The target was an SRPBCC family protein from Nocardioides.

Target sequence: MSTLVLSRDVDVALPAHRLAAVVLDWRRDPLWRAQVRSFAASPDSRAVTGQQLVEELVFAGLTFRTTTVVDRAEPLAASYAGQSRSVRVRGHRVVTPVSSTTSRVRLHTEIELLGALRLLQPLLAPSYRRTDAADAAHLAEIAVEAANRVGAA

Starting minibinder sequence: NDDEDEEDDRMFALMKRFRDDYRDIFRRHGIAADFVGDLLRLGGDFNDEDARIIAAAWREFLRQQ

Backbone model:
């Protein structure tokens, strides 16, 4: 079994709709996920059902180019799934209001390494889990600025 | 979260010992992998046979712990 499951809650001092404008727009992921080089979306918008996403991520010296499709998009939640030669991925992000000025996002990702790379999952997973935790903390630190960038656009 | 940090620390300690035991062997056999600190980094020439050799070494390392 080579599936890595990452699930984290991040509390942010933003109303839910402002946080959703950041985390449900995968084009913004490079602002807070340190190893994401680019995240292209077609259509070029925040998440809509049927949207194709292309992530370029560098991890462990390898570049992963993964194509996913958004299979459900709602005002505060979206889910996706996809595959490349090297990985199968699926996940969702769900924003929940905590108060009128604070909200929480659950970031859930399931990653399965494919082919020969699956043999290295025990050696790669701890590093990726550490990266995922650092990214979540980074989101908490910069979410207000990121939300302001969306509004300024 | 503290429990996850402790488990990760334990795994990284094992990976450091694995690095120390296997770094010279991988270098001698031209395996396209390196260790940056306690993290495994794969080279541009990395291939499926490298993955199998590293995985087999890891299994043997763990058997000896």
């Amino acid at each position: 079994m080579s599936t890595l499951v990452l699930s984290r809650d991040v509390d942010v001092a933003l109303p839910a709709h402002r946080l959703a404008a950041v985390v449900l727009d995968w084009r913004r992921d490079p602002l807070w996920r340190a190893q994401v080089r680019s995240f292209a979306a077609s259509p070029d918008s925040r998440a809509v059902t049927g949207q194709q996403l292309v992530e370029e991520l560098v991890f462990a010296g390898l570049t992963f180019r993964t194509t996913t499709v958004v299979d459900r998009a709602e005002p505060l939640a979206a889910s996706y799934a996809g595959q490349s030669r090297s990985v199968r991925v699926r996940g969702h992000r769900v924003v929940t209001p905590v108060s009128s000025t604070t909200s929480r996002v659950r970031l859930h990702t399931e990653i399965e390494l494919l082919g020969a790379l699956r043999l290295l999952q025990p050696l790669l997973a701890p590093s990726y889990r550490r990266t995922d935790a650092a990214d979540a903390a980074h989101l908490a630190e910069i979410a207000v600025e990121a939300a302001n960038r969306v509004g300024a656009a | 979260n503290d429990d996850e940090d402790e488990e990760d620390d334990r795994m990284f300690a094992l990976m450091k010992r694995f690095r120390d035991d296997y770094r010279d062997i991988f270098r001698r056999h031209g395996i396209a992998a390196d260790f940056v600190g306690d993290l495994l980094r794969l080279g541009g020439d990395f291939n499926d046979e490298d993955a199998r050799i590293i995985a087999a070494a890891w299994r043997e390392f763990l058997r000896q712990q």

All structures and binding outcomes described here were computed, and none was measured.

The first mutant was F12L+A55L. In the starting binder, F12 on the first helix lay against target P126, S127 and R130, and A55 on the second helix met target L119. The variant was predicted to bind far less tightly than the starting design, which was retained. It could not be placed reliably on the target. Loss of the aromatic ring, crowding at position 55 or both may have been responsible.

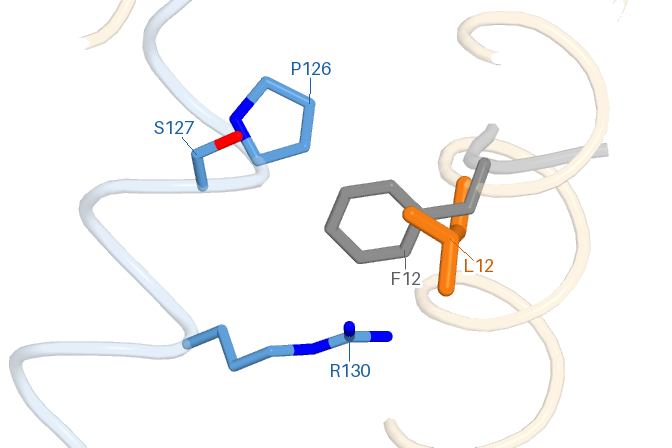
F12L overlaid on the starting pose near target P126, S127 and R130, with the old side chain in gray, the new one in orange and target residues in blue. The close-ups each come from a single predicted structure, whose polar contacts are dashed; the text follows the consensus of the predictions, so the two can differ.

In F18I+A55M, the edits replaced binder F18, a first-helix residue touching target L123, and again A55, beside target L119. This mutant was expected to associate much less readily than the starting design and was set aside. No dependable binding mode emerged. Isoleucine has less reach than phenylalanine and methionine needs more room than alanine, but the pair did not separate these effects.

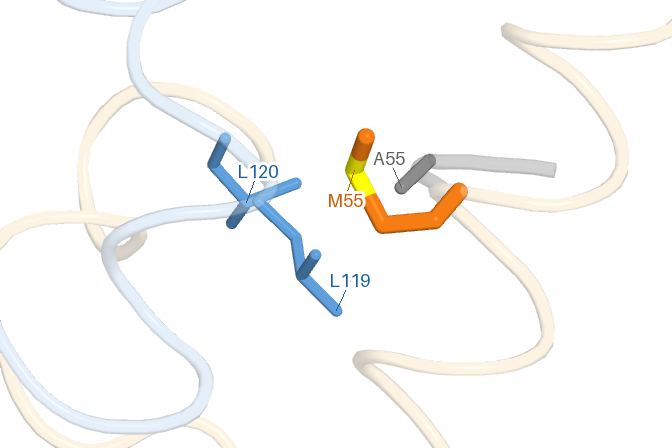
A55M overlaid on the starting pose, with target L119 and L120.

L40V shortened a residue in the binder's second strand that rested on target L123. Its modelled binding fell far below that of the starting design, and it was dropped. The position of the binder became uncertain. Valine branches close to the backbone and may have been too short to reach the target leucine.

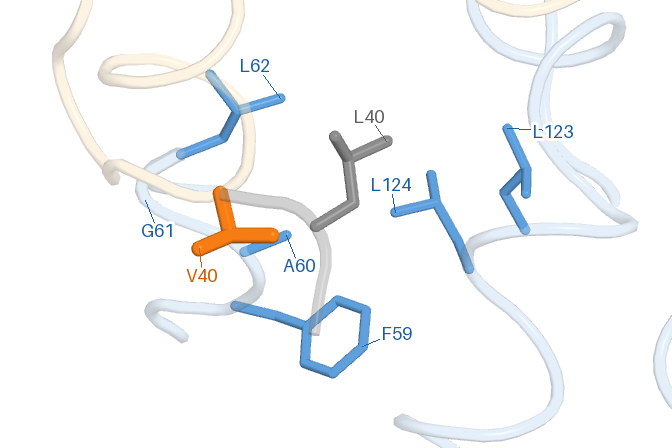
L40V overlaid on the starting pose, with target F59, A60, G61, L62, L123 and L124.

L42Y lay in the same strand, where binder L42 formed a backbone-to-backbone hydrogen bond with target A60 and contacted target L62 and L120. The edit was computed to disfavor binding strongly and was not kept. No well-defined complex was obtained. Tyrosine retains the same backbone groups, so the likelier difficulty was fitting a large, rigid ring among the target leucines.

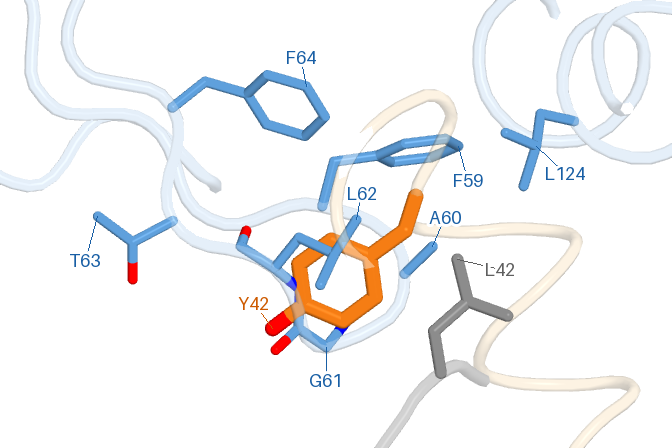
L42Y overlaid on the starting pose, with target F59, A60, G61, L62, T63, F64 and L124.

L40V+F46L combined the edit at binder L40, next to target L123, with one at F46, a binder loop residue lying against target L117 and L120. The mutant was expected to bind much less tightly than the starting design, which remained in place. Its placement was again unreliable. Because L40V had done the same alone, this revealed little about F46L.

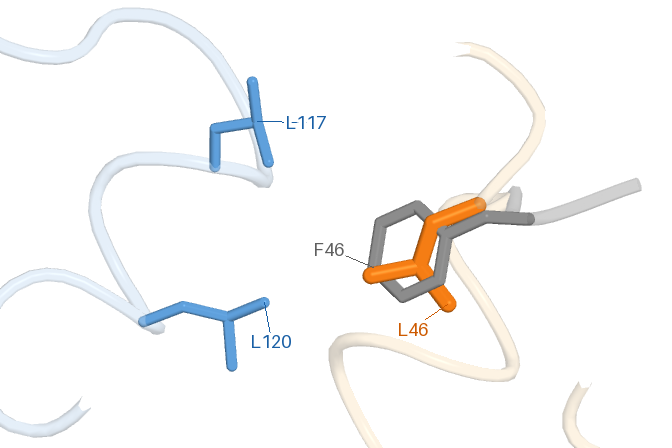
F46L overlaid on the starting pose, with target L117 and L120.

L42F+A51K altered binder L42, which met target A60, L62 and L120, and A51, which faced target A116 and L120 from the second helix. Association was predicted to be far poorer than for the starting design, and neither edit was kept. The contacts could not be assigned with confidence. A ring at position 42 may have fitted badly, as suggested for tyrosine, and lysine brought a charge toward a nonpolar surface; either could have contributed.

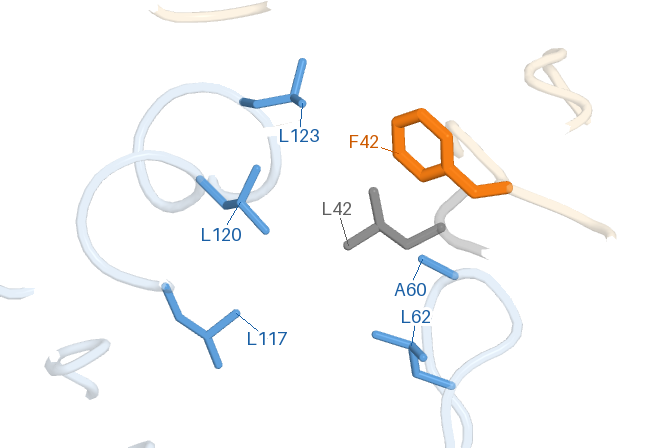
L42F with target A60, L62, L117, L120 and L123.

F12L alone changed the binder residue that spanned target P126, S127 and R130. In the predictions it underperformed the starting design and was discarded. L12 reached only P126, although elsewhere binder D38 gained a salt bridge with target R130, L39 met target S127 and L40 met target L124. The broad face of phenylalanine probably covered this stretch of helix better. The loss was smaller than with F12L+A55L, suggesting that A55L had added to it.

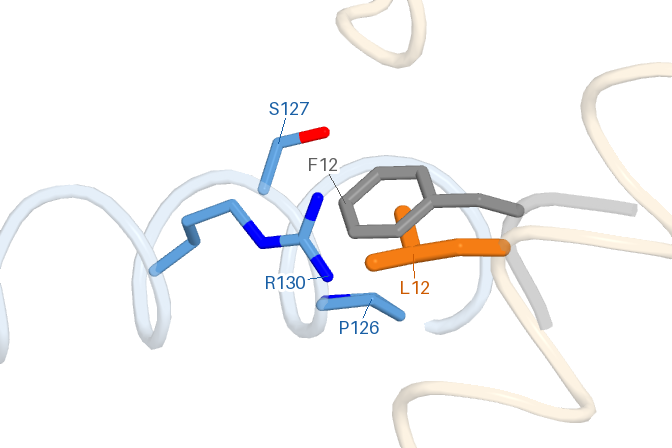
F12L with target P126, S127 and R130.

A55M alone lengthened the binder side chain facing target L119. It was predicted to disfavor binding strongly, so the starting design stood. No credible pose was found, which showed that A55M could account for the F18I+A55M result without F18I. Together with the A55L mutant, this suggested that there was little room beyond a methyl group here.

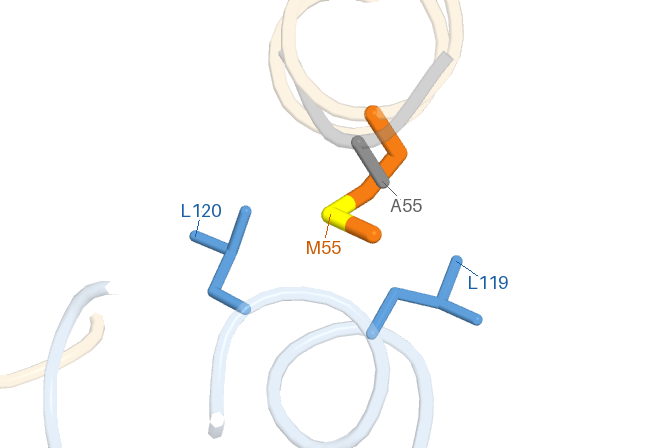
A55M overlaid on the starting pose, with target L119 and L120.

I54L moved the branch point of a side chain on the binder's second helix that touched target L120. The variant was predicted to bind more tightly than the starting design and became the best design so far. L54 contacted both L120 and L123 of the target. Binder D9 and D38 gained salt bridges with target R130 and D38 formed a backbone hydrogen bond to target S127, while binder L42 lost contact with L120. Leucine, which branches farther from the backbone, probably fitted between the target leucines better and may have let the binder settle differently.

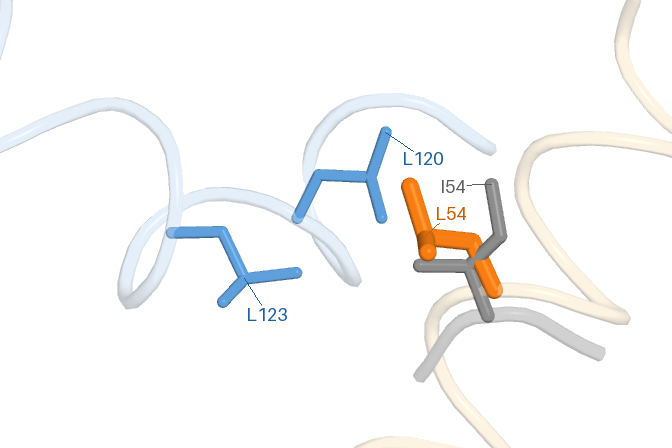
I54L with target L120 and L123.

L40V was then applied to the I54L design, in which binder L40 touched target L123 and hydrogen-bonded through its backbone to target S127. The mutant was expected to associate far less readily than the best design so far and was not retained. Once more the complex was poorly defined. The added contact between L54 and L123 apparently could not make up for a shorter side chain at position 40.

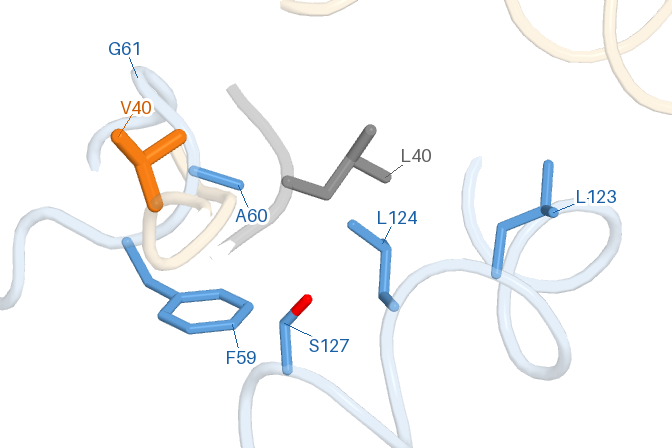
L40V overlaid on the I54L design's pose, with target F59, A60, G61, L123, L124 and S127.

D48E+R52K preserved both charges on the binder's second helix, where D48 contacted target A116 and R52 only grazed target A116 and L119. Its computed binding fell short of the best design so far, and both edits were dropped. E48 still met A116, K52 brushed only L119, and binder D8 gained packing against target R129. These small changes did not explain the decline.

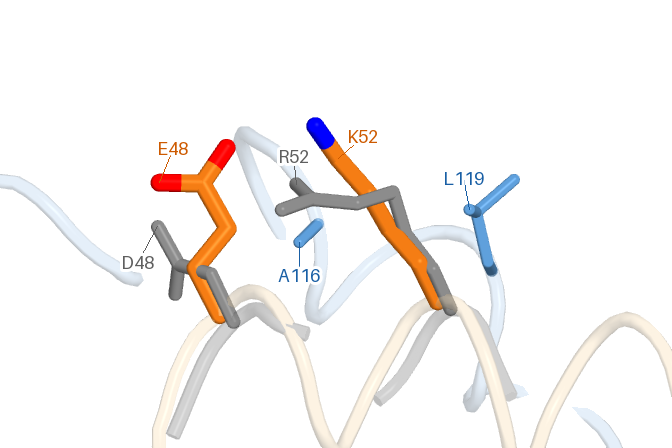
D48E+R52K with target A116 and L119.

R27N+A33F changed binder R27 in the first helix and A33 in the first strand, neither of which had a persistent target contact. The pair was predicted to favor binding strongly and was added to I54L as the best design so far. N27 stayed clear of the target, and F33 made only glancing contact with target L123. Binder L39 came to rest against target R130, while D38 lost its backbone hydrogen bond to target S127. The contacts did not account for so large a gain. An effect on the binder's own fold was possible, and neither edit could be credited separately.

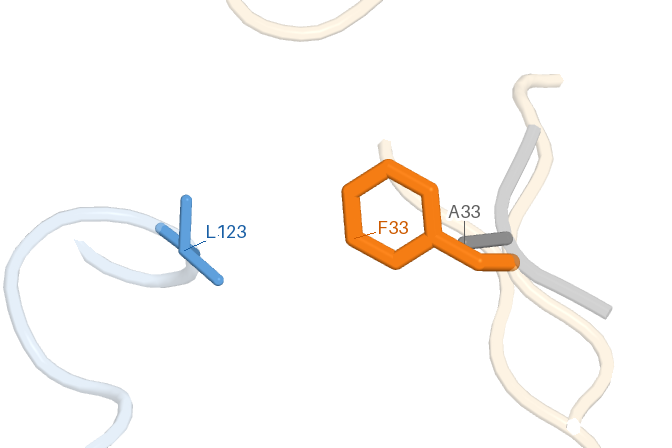
A33F with target L123.

F46I+R52L replaced binder F46, now lying against target L62 and L120, and R52, which skimmed target L119. The variant was expected to bind about as well as the best design so far, which was left unchanged. I46 touched L62 and L120 only lightly, L52 remained marginal, and binder F33 settled more firmly on target L123. The ring at position 46 thus seemed dispensable in this setting, although gains and losses may have cancelled.

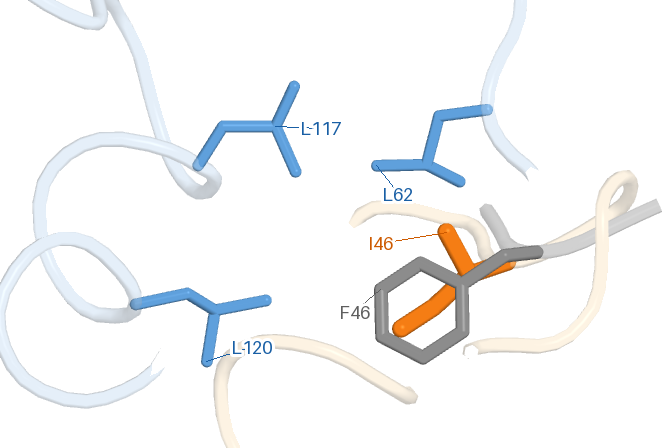
F46I with target L62, L117 and L120.

A51W put a large aromatic group where binder A51 faced target A116 and L120. This mutant was predicted to associate less readily than the best design so far and was not adopted. W51 kept those contacts and added target L62 and L117, but binder F46 lost target L120. The indole probably competed with its neighbor for the same surface, so its wider reach did not amount to a better fit.

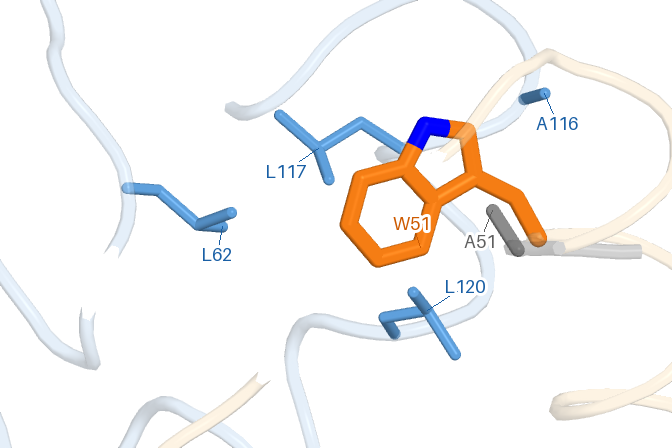
A51W with target L62, A116, L117 and L120.

R41F removed a charge from the binder's second strand, where R41 lightly brushed target A60 and G61. Its modelled binding paralleled that of the best design so far, and it was not carried forward. F41 lay against G61, binder M15 gained target P126 and D38 regained its backbone hydrogen bond to target S127, while L39 lost target R130. Position 41 appeared to be peripheral, accepting either a charged or an aromatic side chain.

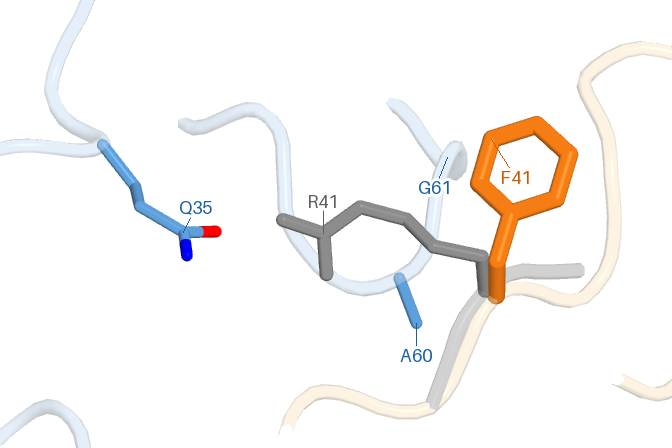
R41F with target Q35, A60 and G61.

D8N+M15R edited the binder's first helix, where D8 touched target P126 and formed a salt bridge with target R129, and M15 lay on target L123. The pair was computed to disfavor binding strongly relative to the best design so far and was rejected. N8 stayed on P126 and hydrogen-bonded to its backbone, but the salt bridge was gone. R15 contacted L123 and P126 and formed hydrogen bonds with the L123 backbone and S127. Binder F18 and F33 gained packing on L123, and D38 a backbone hydrogen bond to S127, whereas F12 lost S127. The new bonds probably did not repay the lost ion pair, the cost of placing arginine on a nonpolar patch, or both.

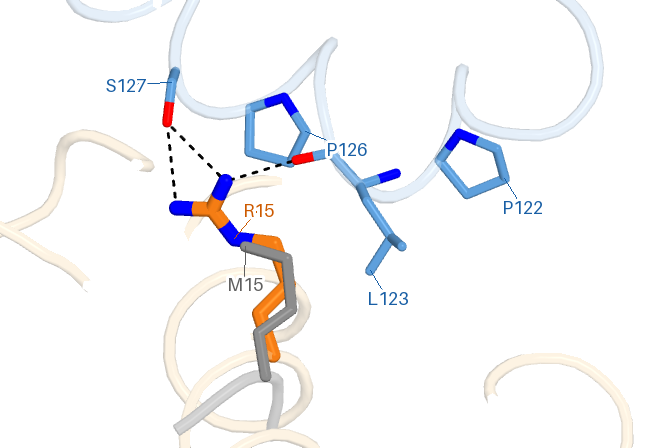
M15R with target P122, L123, P126 and S127.

The best design overall was R27N+A33F+I54L, which had a confidently modelled interface and was predicted to bind far better than the starting design.

Final sequence: NDDEDEEDDRMFALMKRFRDDYRDIFNRHGIAFDFVGDLLRLGGDFNDEDARILAAAWREFLRQQ

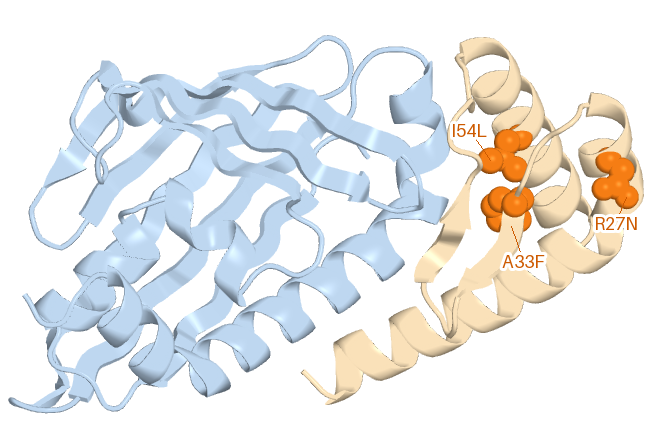
The final complex, with the target in pale blue, the binder in pale orange and the side chains at R27N, A33F and I54L as orange spheres.

Overall, the predictions favored closely fitted nonpolar side chains over the target's helical surface from A116 to L123. Binder M15, L40, L54 and W58 surrounded target L123, while F46, A51 and L54 covered target L120. Leucine was preferred to isoleucine at position 54, to valine at 40 and to tyrosine at 42, where it met target L62 and its backbone paired with target A60. Alanine was favored at 51 and 55. Farther along the target, phenylalanine at binder position 12 spanned P126, S127 and R130, and acidic residues met the arginines, with binder E4 and D8 at R129 and D9 and D38 at R130. N27 and F33 were favored as a pair despite little direct contact, while position 41, and 46 and 52 when changed together, tolerated other nonpolar residues.

The predictions argued against shrinking binder F12 or L40, placing a ring at 42, enlarging A51 or A55, making the conservative D48E+R52K swap, and neutralizing D8 while putting a positive charge at 15.